# Nanobody mutations against a bacterial zinc finger protein

Target, a bacterial zinc finger protein: MAVELKEMVCITCPLGCRLELEIENGDIKAVYHHSCKRGIEYARQEYYDPRRMVTATASIEHGVMKRIPVRTSEPIPIKHINALLNAIYRLQLEAPLQIGTPVIRNFAGTGIDVITTRNLETIEEGC

Starting nanobody, numbered sequentially along the chain: QVQLQESGGGLVQAGGSLRLSCAASGHSISRYTVGWFRQAPGKEREFVGAIIRIVDETSYADSVKDRFTISRDNAKNTVYLEMNNLKPEDTAVYYCAAVRPIVDFNTERLEYNYWGQGTQVTVSS

In silico complex, binder last:
């Protein structure tokens, strides 16, 4: 079975510890060069379930602009990002919208929403 | 206002299959999240599954996962529930329901506003 070493930088504090992970059969056997427990927790999270905040724009009708910026409410598992971007691409929103408004709720059962990151007003027309 | 009408119910032996139809009129069904529900005599109505507006992703209750499939045919303005490997406990009146909120993967908890009349499915042992 495979034994390998992986490197990463812990970003949980300003120290920026350079971690080294000993991997055996796909599992973390040890984490080296951490300064605290948070380094170990960071390594496990990043190795087993990497997540990222995602930002994008969505189509919006009758607004002062045609696109509105959105983001995930929390970091989402990397494995969901392609499907998430496809879902955002398919959206056709309607102005007006306020900042923080969910436009997708509980994506793929993750408990993670997609929310707007700015207010966007409707185009005002006579009456 | 979208109007819904179920059809395709009937009597089937255990292990058999049925396809229910939820035909929509008045509005395009593609603009709605469509859920299927069922209610056996003396029991509360329960969620079966749904197809989410815009993204067309489906979700199912655990009791029917891998046996039931929901699909949408926009040309016929109809949503289908394909039921396979039917069991006596699947016996119930089946309802389709629709709602047009944002895209929401919490399909069981949505407040469905438009309901069909229901169609009886009876599975004999």
């Amino acid at each position: 079975m495979a034994v390998e070493l992986k490197e990463m930088v812990c970003i949980t504090c300003p120290l920026g510890c350079r971690l080294e992970l000993e991997i055996e059969n796909g599992d973390i056997k040890a984490v080296y060069h951490h300064s605290c427990k948070r380094g170990i927790e960071y390594a496990r999270q990043e190795y087993y379930d990497p997540r990222r905040m995602v930002t994008a724009t969505a189509s919006i009708e009758h607004g002062v602009m045609k696109r509105i910026p959105v983001r995930t409410s929390e970091p989402i598992p990397i494995k969901h990002i392609n499907a998430l971007l496809n879902a955002i691409y398919r959206l056709q929103l309607e102005a007006p919208l306020q900042i923080g408004t969910p436009v997708i709720r509980n994506f793929a059962g993750t408990g993670i929403d997609v929310i707007t990151t700015r207010n966007l007003e409707t185009i005002e027309e006579g009456c | 206002q979208v109007q819904l009408q179920e059809s395709g119910g009937g009597l089937v032996q255990a292990g058999g299959s049925l396809r229910l139809s939820c035909a929509a009129s008045g509005h395009s069904i593609s603009r709605y999240t469509v859920g299927w529900f069922r209610q056996a005599p003396g029991k509360e109505r329960e969620f079966v599954g749904a197809i989410i507006r815009i993204v067309d992703e489906t979700s199912y209750a655990d009791s029917v996962k891998d046996r039931f499939t929901i699909s949408r045919d926009n040309a016929k303005n109809t949503v289908y529930l394909e039921m396979n490997n039917l069991k006596p406990e699947d016996t119930a009146v089946y309802y389709c329901a629709a709602v047009r909120p944002i895209v929401d993967f919490n399909t069981e908890r949505l407040e469905y506003n438009y309901w069909g009349q229901g169609t009886q499915v009876t599975v004999s042992s």

All structures and binding effects described here are predicted by computation, not measured.

## Leu110Ile

The first mutant carries Leu110Ile in CDR3, and predicted affinity decreases relative to the starting nanobody, which serves as the template. Leu110 has no steady contact with the target, and the mutant yields no reliable bound model, so contacts do not explain the loss. Isoleucine branches closer to the backbone and might disturb the loop's shape.

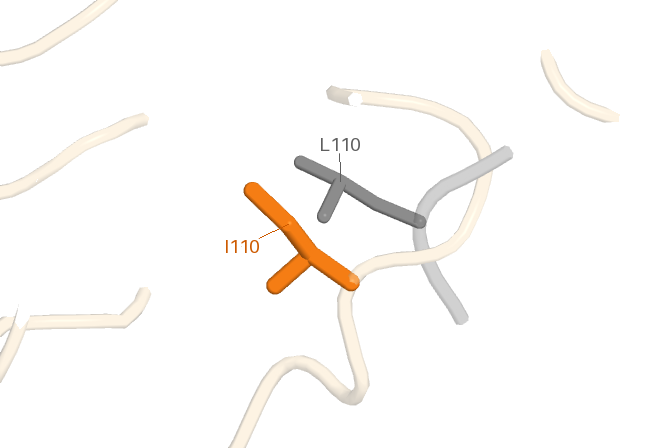
Leu110Ile has no target residue near enough to draw; close-ups show the old side chain in gray, the new one in orange and target residues in blue. Here and below, any dashes link polar atoms that lie close in one sampled model; some don't hold up in repeat predictions, and the text doesn't count them.

## Val55Lys

Val55Lys in CDR2 is expected to reduce affinity sharply. The binder's Val55 rests against Ala87 in a target helix, and its backbone hydrogen-bonds to the target's Arg90. With lysine, the binding arrangement becomes uncertain. A long, positively charged side chain is probably a poor match for a small nonpolar surface beside an arginine.

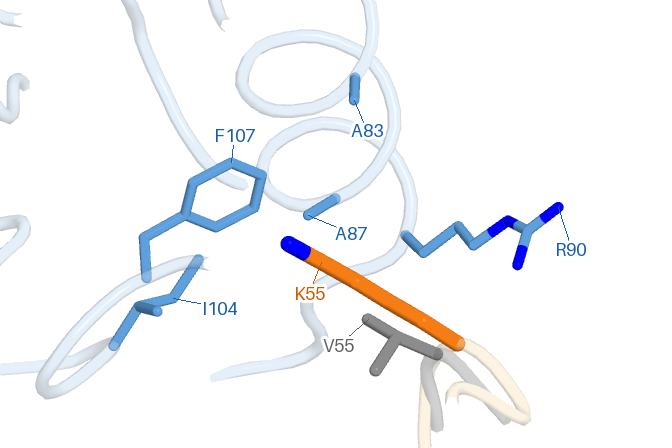
Val55Lys is overlaid on the template's pose, with target Ala83, Ala87, Arg90, Ile104 and Phe107.

## Val103Glu and Phe105Tyr

Combining Val103Glu and Phe105Tyr in CDR3 gives a large predicted loss. In the template, the binder's Val103 lies against target Ile104, while its Phe105 touches target Ile104, Asn106, Phe107 and Ala108. Both form main-chain hydrogen bonds with target Arg105. The mutant cannot be placed with confidence. Adding a charge and a hydroxyl to this largely nonpolar contact may be costly, though the two effects cannot be separated.

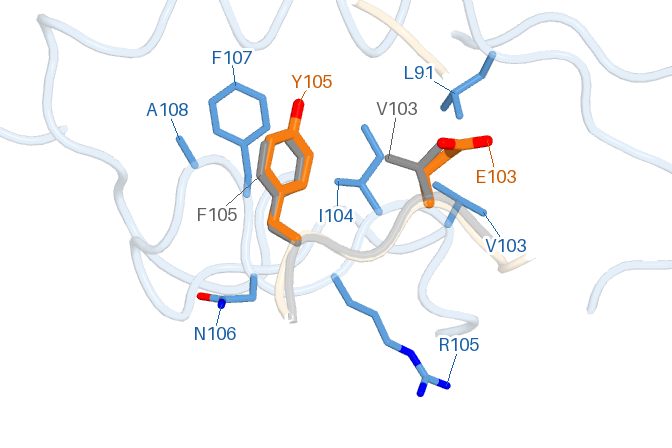
Val103Glu and Phe105Tyr are shown with target Leu91 and the stretch from Val103 to Ala108.

## Phe105Arg

With Phe105Arg alone, computed binding goes down steeply. The binder's phenyl ring normally sits against the target loop from Ile104 to Ala108, and no dependable pose emerges once it is replaced. Arginine offers a flexible chain and a charged tip that needs polar partners, which likely makes it a poor substitute beside the target's Ile104 and Phe107.

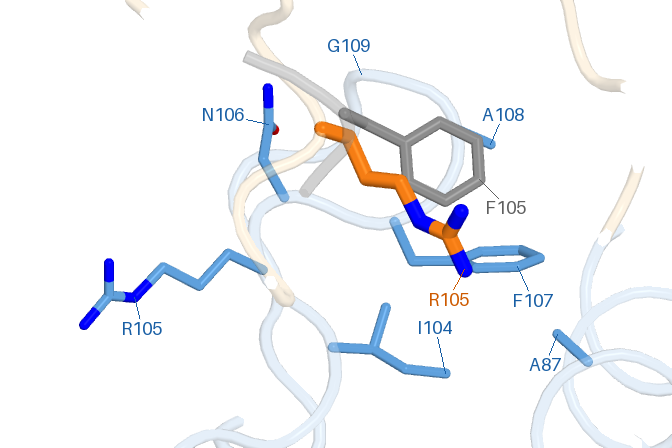
Phe105Arg is superimposed on the template's pose, with target Ala87 and Ile104 through Gly109.

## Phe105Leu

Phe105Leu is predicted to diminish binding greatly. Leucine keeps the position hydrophobic, yet the model no longer settles on a clear complex. Hydrophobicity alone therefore seems insufficient: the size and flat shape of the binder's ring may be what fits the surface around target Asn106, Phe107 and Ala108.

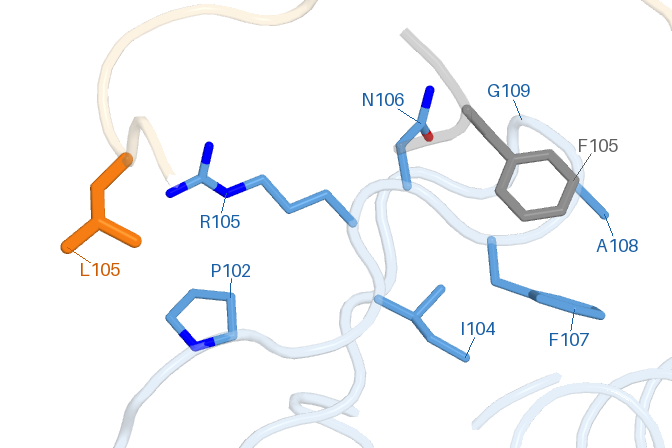
Phe105Leu is laid onto the template's pose, with target Pro102 and Ile104 through Gly109.

## Ile54Phe

Predicted affinity decreases markedly with Ile54Phe in CDR2. The binder's Ile54 leans on target Arg90, whose side chain has a nonpolar stem. Aromatic rings can stack with arginine, but this mutant produces no trustworthy bound structure to support such a contact. The bulkier, rigid ring may not fit where isoleucine does.

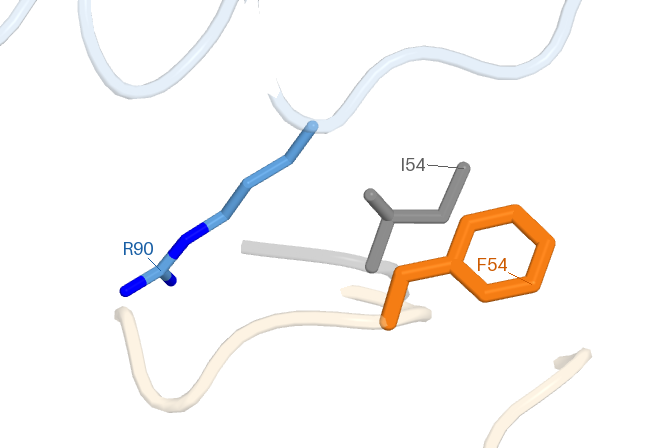
Ile54Phe is overlaid on the template's pose beside target Arg90.

## Val55Ala and Phe105Ile

The pair Val55Ala and Phe105Ile is expected to reduce affinity substantially. Alanine shortens the binder side chain that meets target Ala87, and isoleucine removes the ring that meets target Phe107 and its neighbours. How the mutant would bind is unresolved. The result agrees with Phe105Leu, but either mutation could contribute.

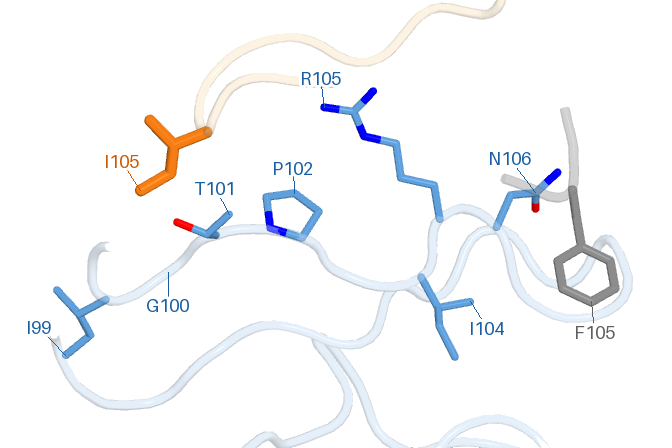
Phe105Ile is superimposed on the template's pose, with target Ile99 through Pro102 and Ile104 through Asn106.

## Val34Thr

Val34Thr in CDR1 leaves predicted affinity essentially unchanged. Neither residue makes a lasting contact with the target. Threonine has nearly the same shape as valine, with a hydroxyl in place of a methyl, and the binder appears to tolerate that polarity. The starting nanobody remains the template.

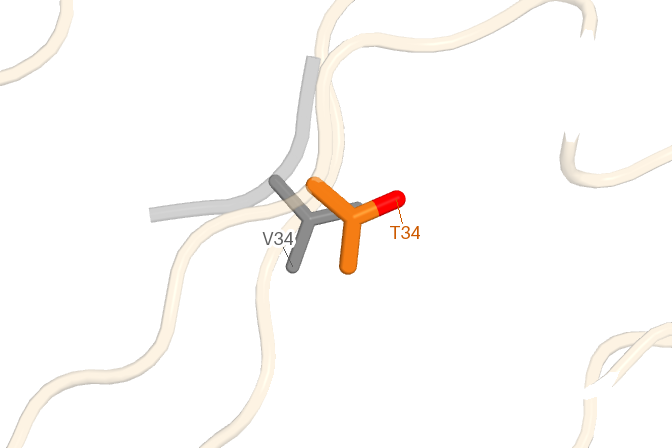
Val34Thr is shown with no target residue close enough to draw.

## Val103Tyr

A large predicted loss follows Val103Tyr. The binder's valine sits against target Ile104 while its backbone pairs with target Arg105, and the tyrosine mutant has no well-defined position on the target. A large ring with a polar tip may be hard to accommodate while the two backbones stay close enough to hydrogen-bond.

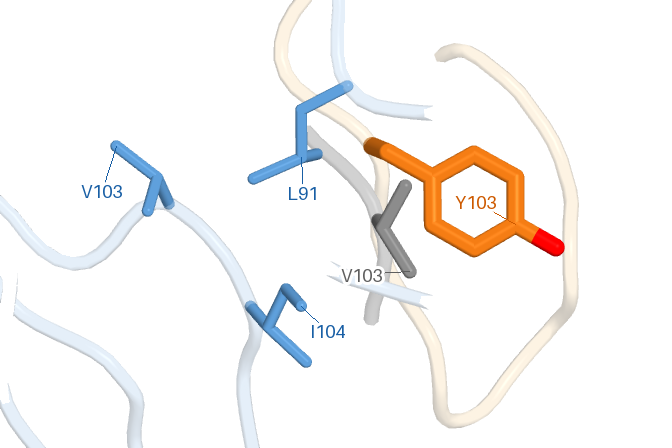
Val103Tyr is shown with target Leu91, Val103 and Ile104.

## Ser28Pro

Computed binding stays about level with Ser28Pro in CDR1, and the mutation is not kept. Position 28 of the binder has no consistent target contact before or after. Proline restricts the backbone, but that seems neither to help nor to hinder here.

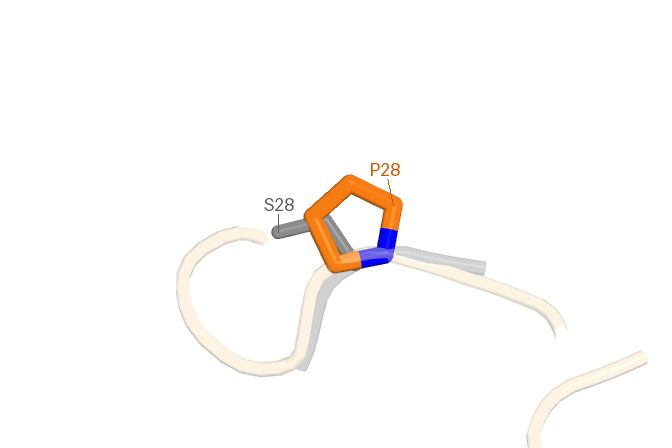
Ser28Pro is shown without target residues, as none lies near enough.

## Pro101Asn and Val103Ile

Together, Pro101Asn and Val103Ile in CDR3 are predicted to boost binding, and this mutant becomes the template. The binder's Ile103 keeps valine's contact with target Ile104 and its main-chain bond to Arg105, and now also reaches target Leu91. Meanwhile, the binder's Phe105 loses touch with target Ile104. Neither proline nor asparagine at 101 contacts the target steadily in this comparison.

Isoleucine's extra carbon plausibly fills more of the hydrophobic patch. However, removing proline may also free the loop, so the credit belongs to the pair.

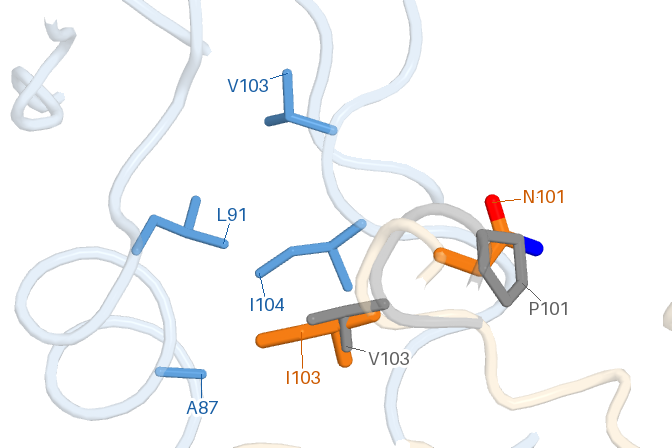
Pro101Asn and Val103Ile are shown with target Ala87, Leu91, Val103 and Ile104.

## Arg53Asn

Predicted affinity increases with Arg53Asn in CDR2, and the mutation joins the template. Neither side chain has a persistent target contact, so the interface offers no direct explanation. Removing a positive charge from the loop that faces target Arg90 could ease repulsion, but this is conjecture.

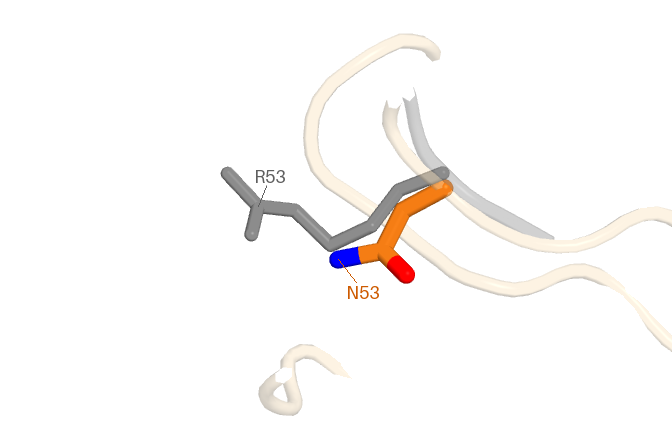
Arg53Asn is shown with no target residue within drawing range.

## Asp104Ser and Phe105Trp

When Asp104Ser and Phe105Trp are introduced in CDR3, computed binding goes down considerably. The template's Asp104 lies against target Arg105 and forms a salt bridge with it, whereas serine only grazes that residue. The binder's Trp105 preserves the main-chain bond to Arg105 and the contacts with target Asn106, Phe107 and Ala108.

Elsewhere, the binder's Val55 leaves target Ala87. Its Arg31 gains a salt bridge to target Glu61 and a hydrogen bond to Gln92, and its Arg100 meets target Glu94, evidently without compensating. The lost charge pair at Asp104 is a plausible cause, although the larger ring may share responsibility.

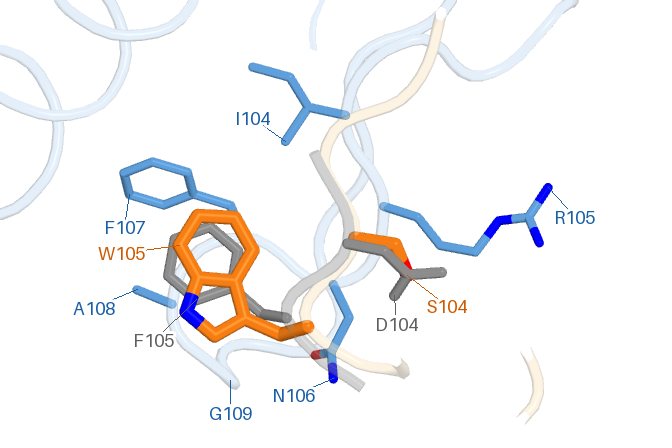
Asp104Ser and Phe105Trp are shown with target Ile104 through Gly109.

## Val55Ala and Ile103Gln

Val55Ala with Ile103Gln is expected to reduce affinity. The binder's Ala55 gives up target Ala87 and only brushes Arg90. Its Gln103 forms main-chain bonds with target Val103 and Arg105 but lacks isoleucine's packing against Leu91 and Ile104.

The nanobody shifts on the target: its Ile54 takes over the Ala87 contact, its Arg31 reaches target Glu61 and Gln92, and its Ile102 leaves target Pro102 and Val103. Both mutations remove nonpolar contact, which backbone bonding apparently cannot replace, but their individual shares are unknown.

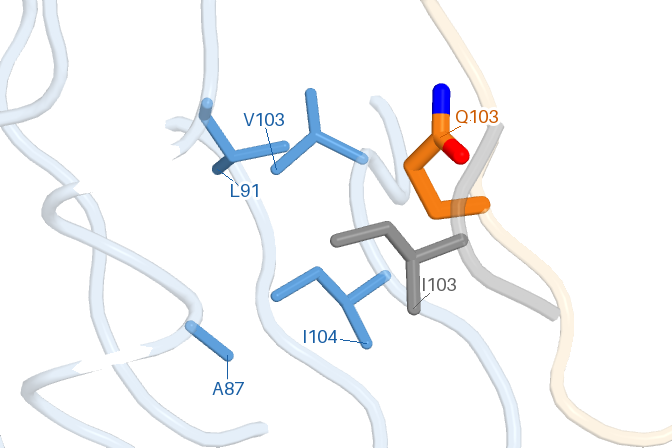
Ile103Gln is shown with target Ala87, Leu91, Val103 and Ile104.

## Val34Ile

Val34Ile in CDR1 brings a predicted gain and is carried into the template. Position 34 still makes no steady target contact. However, the binder's nearby Arg31 now hydrogen-bonds to the backbone of target Arg90, and both bonds to and lies against target Gln92. The binder's Ile102 loses its contacts with target Pro102, Val103 and Arg105.

The effect appears indirect. A slightly larger side chain may reposition CDR1, whereas threonine, which matches valine in size, makes little difference to predicted binding.

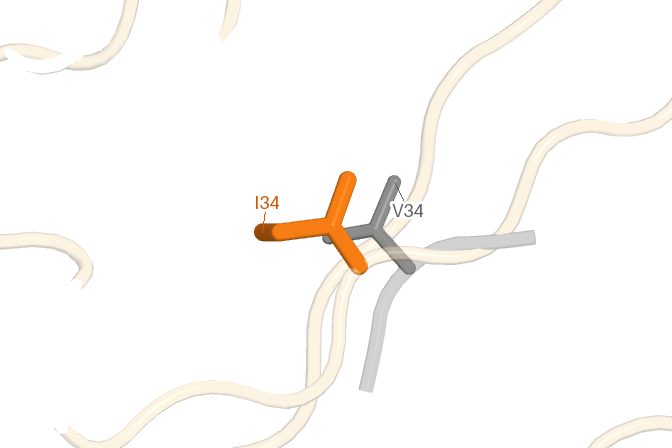
Val34Ile is shown with no target residue near enough to include.

## Ile103Gly

Ile103Gly in CDR3 is predicted to diminish binding severely. In the current template, Ile103 nestles against target Ala87, Leu91 and Ile104. Glycine retains only the main-chain bond to target Arg105, and the nanobody moves. The binder's Phe105 regains target Ile104, but its Arg31 loses the bond to Arg90 and the packing against Gln92. A hydrogen bond from the binder's Asn101 to the backbone of target Gln92 also disappears.

This single mutation suggests that the side chain at 103 both fills the patch and steadies neighbouring contacts, although glycine's flexibility may add to the loss.

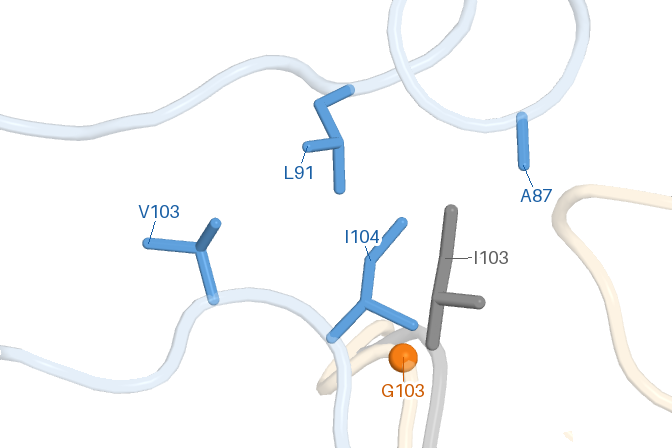
Ile103Gly is shown with target Ala87, Leu91, Val103 and Ile104.

## Ile54Gln and Phe105Trp

For Ile54Gln with Phe105Trp, predicted affinity decreases by a wide margin. The binder's Gln54 keeps the backbone hydrogen bond to target Arg90 and adds a bond to the backbone of Gln92, but loses isoleucine's packing on Arg90. Its Trp105 retains phenylalanine's contacts and adds target Ile104, while its Ile102 returns to target Val103 and Arg105.

As with Ile103Gly, the binder's Arg31 and Asn101 lose links to the target around Arg90 and Gln92, which may outweigh the new contacts. Both tryptophan mutants carry a second mutation, so the ring cannot be blamed alone.

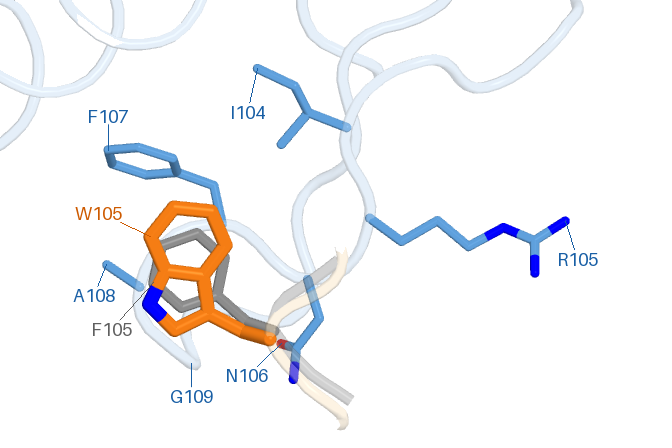
Phe105Trp is shown with target Ile104 through Gly109.

## The resulting design

The best design overall carries Val34Ile, Arg53Asn, Pro101Asn and Val103Ile. It has a confidently modelled interface and a large predicted gain in affinity over the starting nanobody.

Final sequence: QVQLQESGGGLVQAGGSLRLSCAASGHSISRYTIGWFRQAPGKEREFVGAIINIVDETSYADSVKDRFTISRDNAKNTVYLEMNNLKPEDTAVYYCAAVRNIIDFNTERLEYNYWGQGTQVTVSS

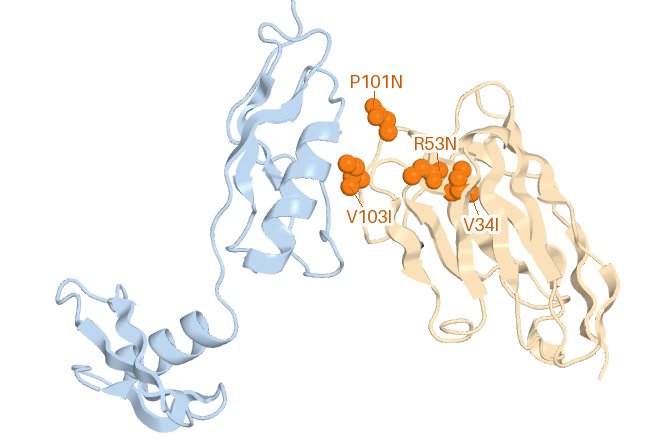
The final complex shows the target in pale blue, the binder in pale orange and the side chains that differ from the start as orange spheres.

## What this target wants from a binder

The predictions favor a CDR3 that pairs its backbone with target Arg105 through binder positions 103 and 105. Position 103 suits a medium-sized, branched hydrophobic residue, with isoleucine covering target Ala87, Leu91 and Ile104. Position 105 favors phenylalanine against target Asn106, Phe107 and Ala108. Between them, the binder's Asp104 offers a negative charge beside target Arg105, and the binder's Asn106 hydrogen-bonds to the target's own Asn106.

At the target helix, the models favor compact nonpolar side chains, with binder Ile54 on Arg90 and Val55 on Ala87. Polar contacts complete the site, with binder Arg31 bonding to target Gln92 and the Arg90 backbone, and binder Asn101 to the Gln92 backbone. Away from direct contact, Ile34, Asn53 and the original Leu110 are preferred in the binder.

The predictions argue against tyrosine or glycine at binder position 103, arginine or leucine at 105, phenylalanine at 54 and lysine at 55. Glutamate or glutamine at 103, tyrosine, isoleucine or tryptophan at 105, serine at 104, glutamine at 54 and alanine at 55 also look unfavorable, though each is tested only in combination.